A leucine on one loop of the target, a DUF2110 family protein from the TACK group of archaea, sits against several side chains of the starting nanobody at once. All structures and binding effects described here come from computer prediction, with none measured at the bench.

Target sequence: MDDKLTDQEVRIIVSKCVRKDAAVLDEISEREKVILYADSLDDLRNLLSSSGVKIISEHPLVKGIVVSGEREKILRLILNDIVKEFDLVRSVRGVEHGGGERSC

Starting nanobody: QVQLQESGGGLVQAGGSLRLSCAGSGRGLNLLAMAWFRQAPGKEREFVSSINRLNGGAVYRDSVKGRFTIARDNAANAVYLQMNSLKPEDTAVYYCAAELITEDRQYWGQGTQVTVSS

Numbering runs sequentially along each chain, without an antibody scheme. That leucine is target Leu61, and it meets the nanobody's Ala33, Ala35, Phe37, Ser50 and Glu99. Each design is compared with the parent, the best design up to that point.

Versus the parent, p.Ile101Asp in CDR3 is predicted to bind about equally well. Isoleucine rests against target Val89. Aspartate keeps that contact, and its backbone makes hydrogen bonds with target Ser57 and His59. These bonds may offset the cost of a charge beside a nonpolar side chain. The parent keeps Ile101.

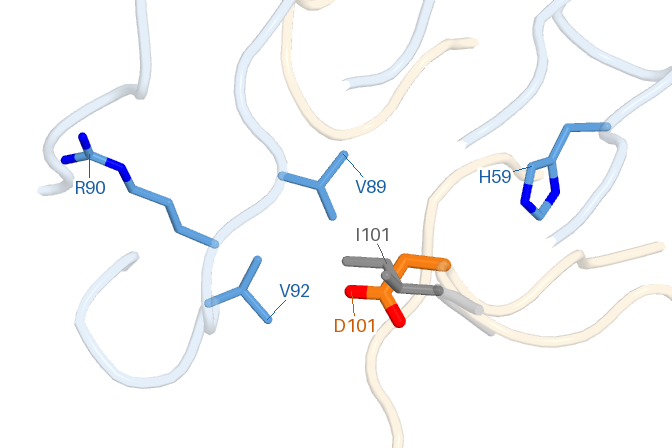
Replacement p.Ile101Asp with target His59, Val89, Arg90 and Val92; close-ups show the old side chain gray, the new one orange and target residues blue. These views use one predicted model apiece and draw its polar contacts as dashes; the description keeps to bonds found in a majority of the models.

The predicted outcome of p.Asn55Arg in CDR2 is a large loss of binding. Asparagine only brushes target Val18, Tyr37, Glu85 and Asp87. Arginine might seem suited to the two acids, yet the model cannot place this design reliably. The long side chain may not fit, though no contacts confirm that. Asn55 stays.

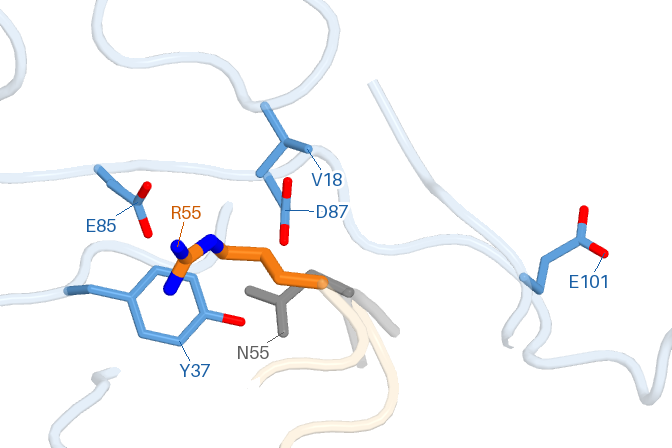
Replacement p.Asn55Arg, laid onto the parent's pose, with target Val18, Tyr37, Glu85, Asp87 and Glu101.

The short version for p.Glu99Asp in CDR3: binding is predicted to worsen. Glutamate lies against target His59 and Leu61, hydrogen-bonding to the histidine and to the leucine's backbone. Aspartate retains only the packing against Leu61. Elsewhere, nanobody Ile101 gains target Val66, while nanobody Asp104 stops packing against target Ser57. With the same charge but one carbon fewer, aspartate probably falls short of its partners. Glu99 remains.

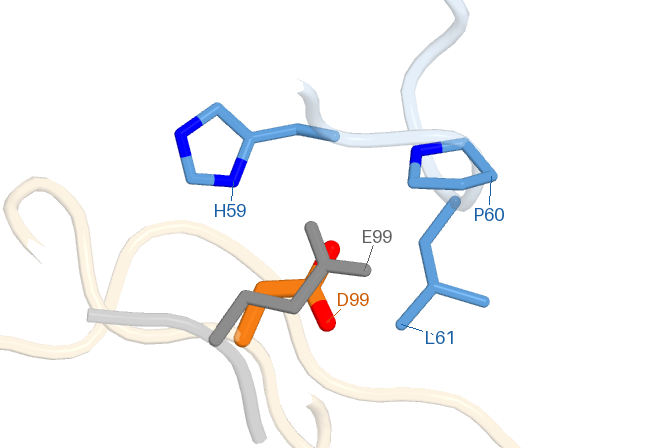
Replacement p.Glu99Asp with target His59, Pro60 and Leu61.

Against the target, p.Ser50Asn in CDR2 makes for a worse predicted binder. Serine hydrogen-bonds to the backbone of target Leu61, whereas the asparagine design has no dependable pose. An amide can form hydrogen bonds too, but it may be too bulky here. Ser50 is kept.

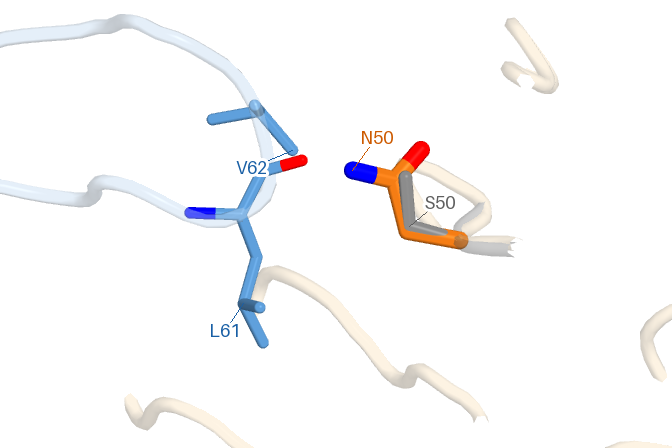
Replacement p.Ser50Asn, laid onto the parent's pose, with target Leu61 and Val62.

Checked in silico, p.Leu54Gly in CDR2 looks like a major downgrade. Leucine only grazes target Ile35, Tyr37, Asp87 and Ser103, yet without it the model finds no convincing placement. Glycine removes the side chain and loosens the backbone, and either could unsettle the loop. The parent retains leucine.

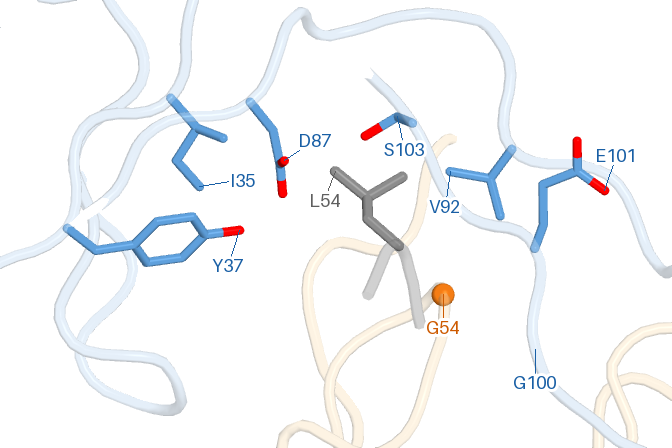
Replacement p.Leu54Gly, laid onto the parent's pose, with target Ile35, Tyr37, Asp87, Val92, Gly100, Glu101 and Ser103.

The p.Leu100Lys design, altered in CDR3, looks like a wash in the prediction. Both side chains make only glancing contact with target His59, so this position probably has room for a lysine. Neighboring Glu99 loses its hydrogen bond to the target's Leu61 backbone, at no evident overall cost. The replacement is not carried forward.

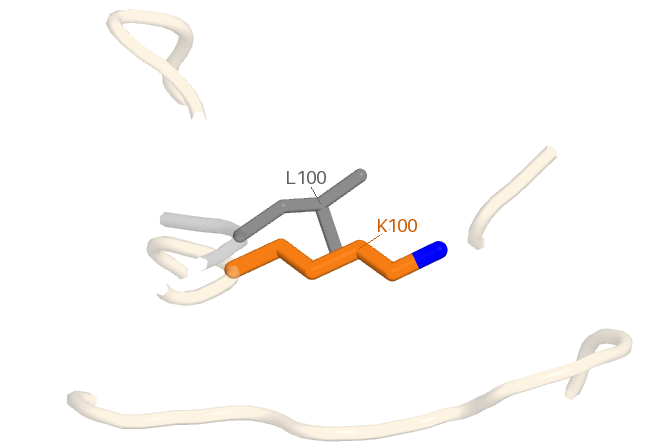
Replacement p.Leu100Lys, with no target residue close enough to be drawn.

Versus the parent, p.Leu100Asp is expected to bind worse. Aspartate skims target His59 just as leucine does, but nanobody Thr102 loses contact with target Ile56. The direct contacts do not explain the drop. Since the long, positive lysine is tolerated, a short acid may disturb the shape of CDR3. Leu100 stays.

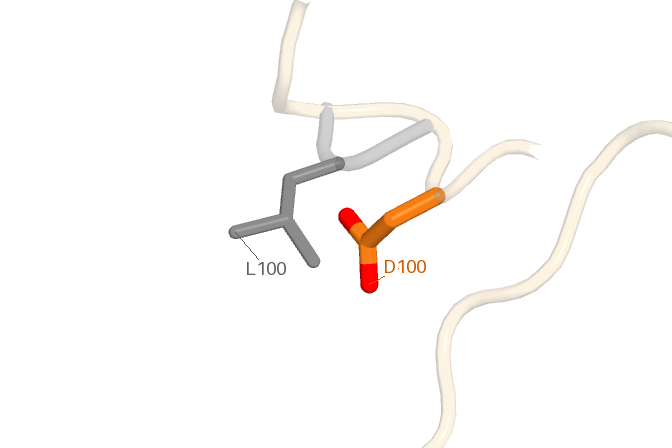
Replacement p.Leu100Asp, with no target residue near enough to be shown.

The computed outcome of p.Leu54Arg is no real change in binding. In place of leucine's light touches, arginine forms a salt bridge with target Asp87 and a hydrogen bond to the backbone of target Leu88. Nanobody Thr102 meanwhile leaves target Lys33. Charged groups give up water to pair, which may be why the new bonds bring no net gain. The parent is unchanged.

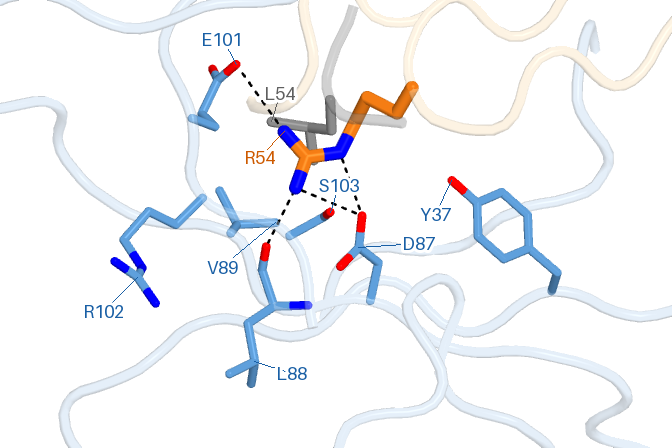
Replacement p.Leu54Arg with target Tyr37, Asp87, Leu88, Val89, Glu101, Arg102 and Ser103.

The short version for p.Leu32Glu in CDR1: much worse predicted binding. Leucine nestles against target Ile35, His59 and Val62, and with glutamate the pose becomes uncertain. Burying a carboxylate against this largely nonpolar patch is probably costly. Leu32 is retained.

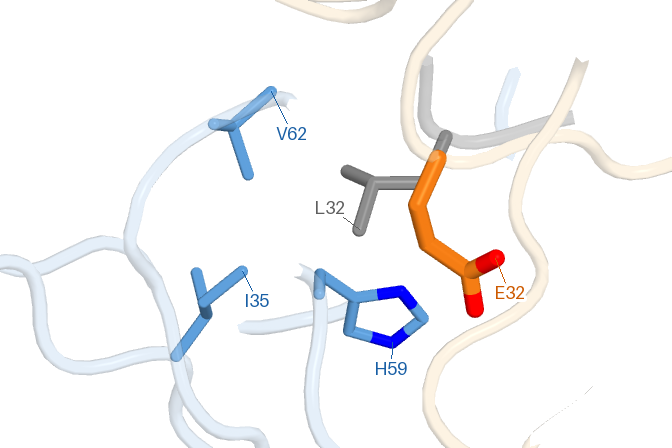
Replacement p.Leu32Glu, laid onto the parent's pose, with target Ile35, His59 and Val62.

Against the target, p.Leu32Thr makes for a far worse binder in the model. Again, no reliable pose emerges to replace leucine's three-way contact. Threonine is uncharged but shorter and more polar, which suggests that the patch needs enough nonpolar bulk as well as neutrality. Leucine stays.

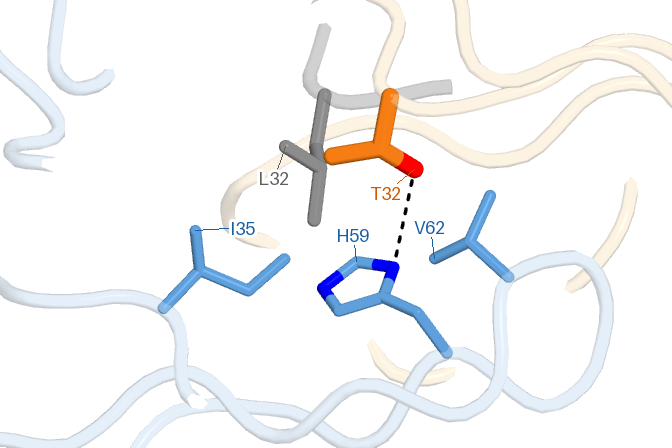
Replacement p.Leu32Thr with target Ile35, His59 and Val62.

Checked computationally, p.Arg53Met in CDR2 looks like an upgrade. Arginine has no consistent contact with the target, and methionine merely grazes target Gly100. However, nanobody Asn55 now hydrogen-bonds to target Asp87. The benefit may be indirect, with the loop settling closer once the charge is gone. This design becomes the parent.

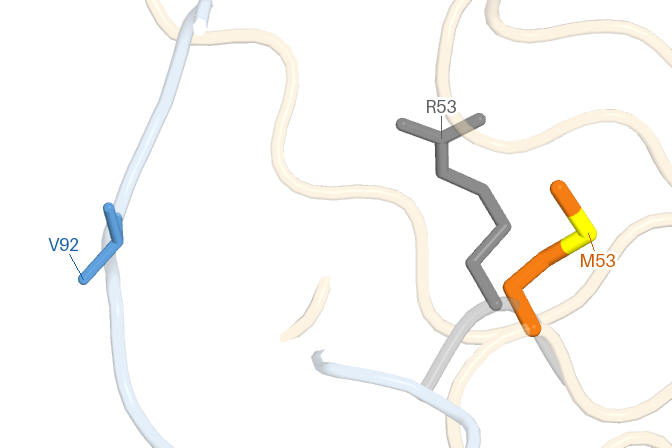
Replacement p.Arg53Met with target Val92.

The p.Leu54Phe design looks like an improvement in predicted binding. In this parent, leucine loosely borders many target residues. Phenylalanine packs against target Ile35, Asp87, Val89, His97, Gly98 and Ser103. Nanobody Ile101 also gains target Ile35 and Val66, and nanobody Arg72 bonds to the backbone of target Glu101. The ring seems to fill a space that glycine leaves empty and that leucine and arginine occupy less snugly. The new parent carries Met53 and Phe54.

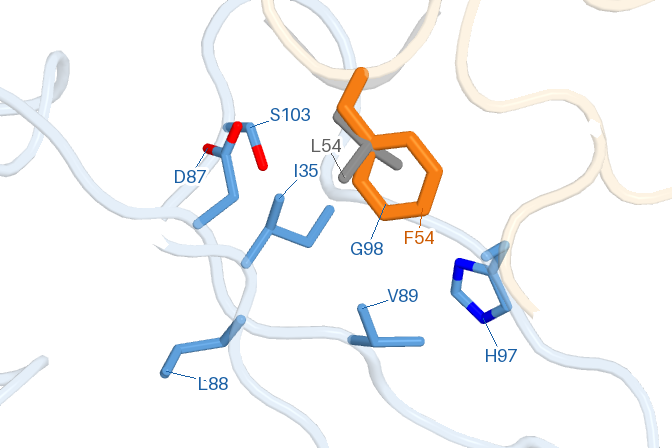
Replacement p.Leu54Phe with target Ile35, Asp87, Leu88, Val89, His97, Gly98 and Ser103.

Versus this parent, p.Leu32Phe is predicted to bind worse. The ring keeps leucine's contacts with target Ile35, His59 and Val62 and adds Tyr37. However, nanobody Phe54 loses target Ile35, Val89 and His97. The two rings probably compete for space around Ile35, so a local gain costs packing nearby. Leu32 remains.

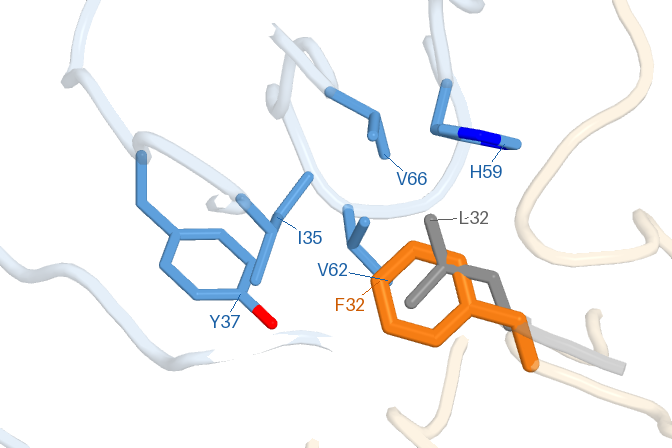
Replacement p.Leu32Phe with target Ile35, Tyr37, His59, Val62 and Val66.

The modelled outcome of p.Ser50Leu is a loss of binding. Leucine trades serine's hydrogen bond to the target's Leu61 backbone for packing against that residue. Nanobody Leu32 slips off target Ile35, and nanobody Arg72 loses its bond to target Glu101. As with asparagine, a larger side chain seems to crowd this spot. The parent keeps serine.

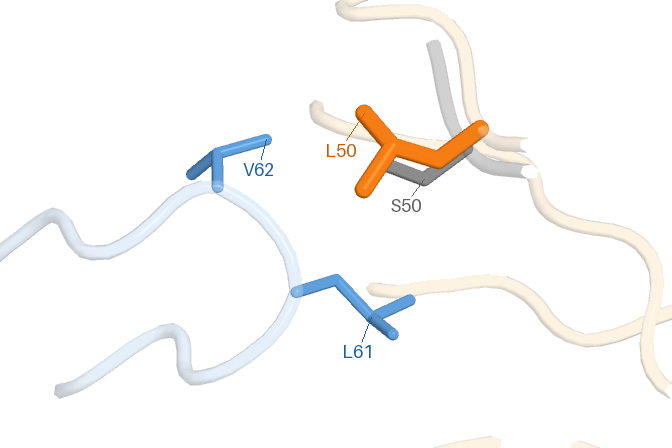
Replacement p.Ser50Leu with target Leu61 and Val62.

The short version for p.Glu99Tyr: far weaker binding is expected. Glutamate's hydrogen bonds and packing at target His59 and Leu61 give way to a complex that the model cannot settle. Taken with the aspartate design, this suggests that the site needs both a carboxylate and the right reach. Glu99 stays.

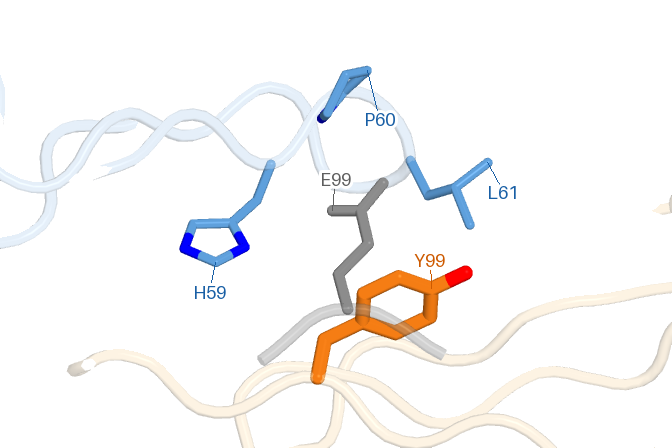
Replacement p.Glu99Tyr with target His59, Pro60 and Leu61.

Against the target, p.Thr102Gly in CDR3 makes for a better predicted binder. Threonine leans on target Ile56, while glycine uses its backbone to hydrogen-bond to target Ser57. Nanobody Phe54 gains a backbone bond to target Ser103. In exchange, nanobody Ile101 loses backbone bonds it makes in this parent to target Ser57 and His59, and Arg72 releases target Glu101. Glycine's flexibility may let the loop lie more comfortably along the target strand. Gly102 joins Met53 and Phe54 in the parent.

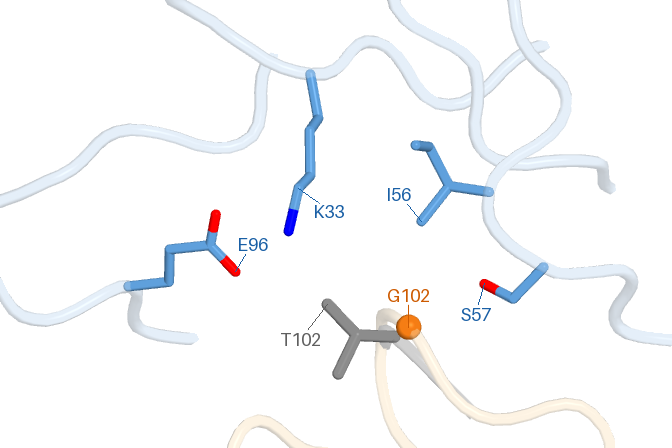
Replacement p.Thr102Gly with target Lys33, Ile56, Ser57 and Glu96.

Checked in silico on the Gly102 parent, p.Leu32Phe looks like a steep downgrade. The ring adds target Tyr37 and Val92 to leucine's contacts, and nanobody Gly102 gains a backbone bond to target His59. Yet nanobody Phe54 again loses target Ile35 and Val89, and nanobody Asn30 parts from target Glu96. The recurring disturbance of Phe54 supports crowding as the cause. Leu32 is kept.

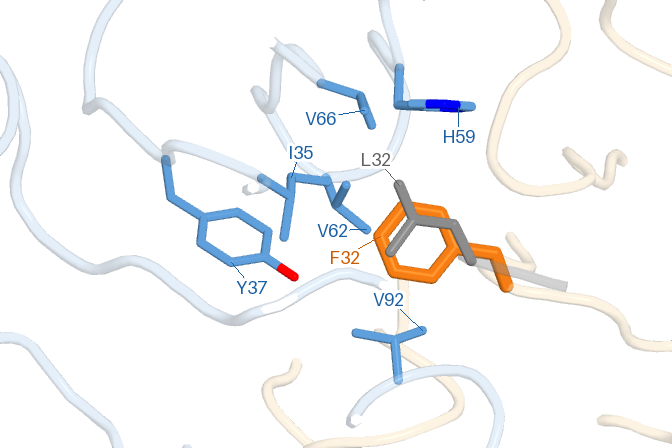
Replacement p.Leu32Phe with target Ile35, Tyr37, His59, Val62, Val66 and Val92.

The best design overall combines p.Arg53Met, p.Leu54Phe and p.Thr102Gly. It is predicted to bind far better than the starting nanobody, and its interface is modelled with confidence.

Final nanobody: QVQLQESGGGLVQAGGSLRLSCAGSGRGLNLLAMAWFRQAPGKEREFVSSINMFNGGAVYRDSVKGRFTIARDNAANAVYLQMNSLKPEDTAVYYCAAELIGEDRQYWGQGTQVTVSS

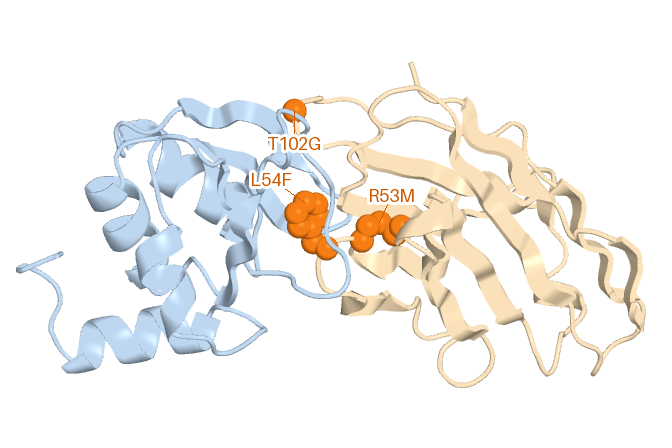
The whole final complex, with the target pale blue, the nanobody pale orange and the side chains that differ from the start as orange spheres.

The predictions favor a binder that cradles target Leu61 with Ala33, Ala35 and Phe37, while Glu99 reaches both its backbone and target His59. They favor a small serine at binder position 50, although its hydrogen bond is not among the final contacts. The target surface around Ile35, Val62 and Val89 suits a medium-sized nonpolar leucine at 32 and an aromatic ring at 54, with Ile101 alongside. Around these, binder Asn52 and Asn55 hydrogen-bond to target Tyr37 and Asp87, and binder Gly102 and Asp104 to target Ser57 and Glu58. Methionine is preferred to arginine at 53, despite having little direct contact.

The same predictions argue against a polar residue or a ring at binder position 32, larger side chains at 50, glycine at 54, arginine at 55, aspartate or tyrosine at 99, and aspartate at 100. On this target they reward a side chain that fills open space while leaving its neighbors' packing intact.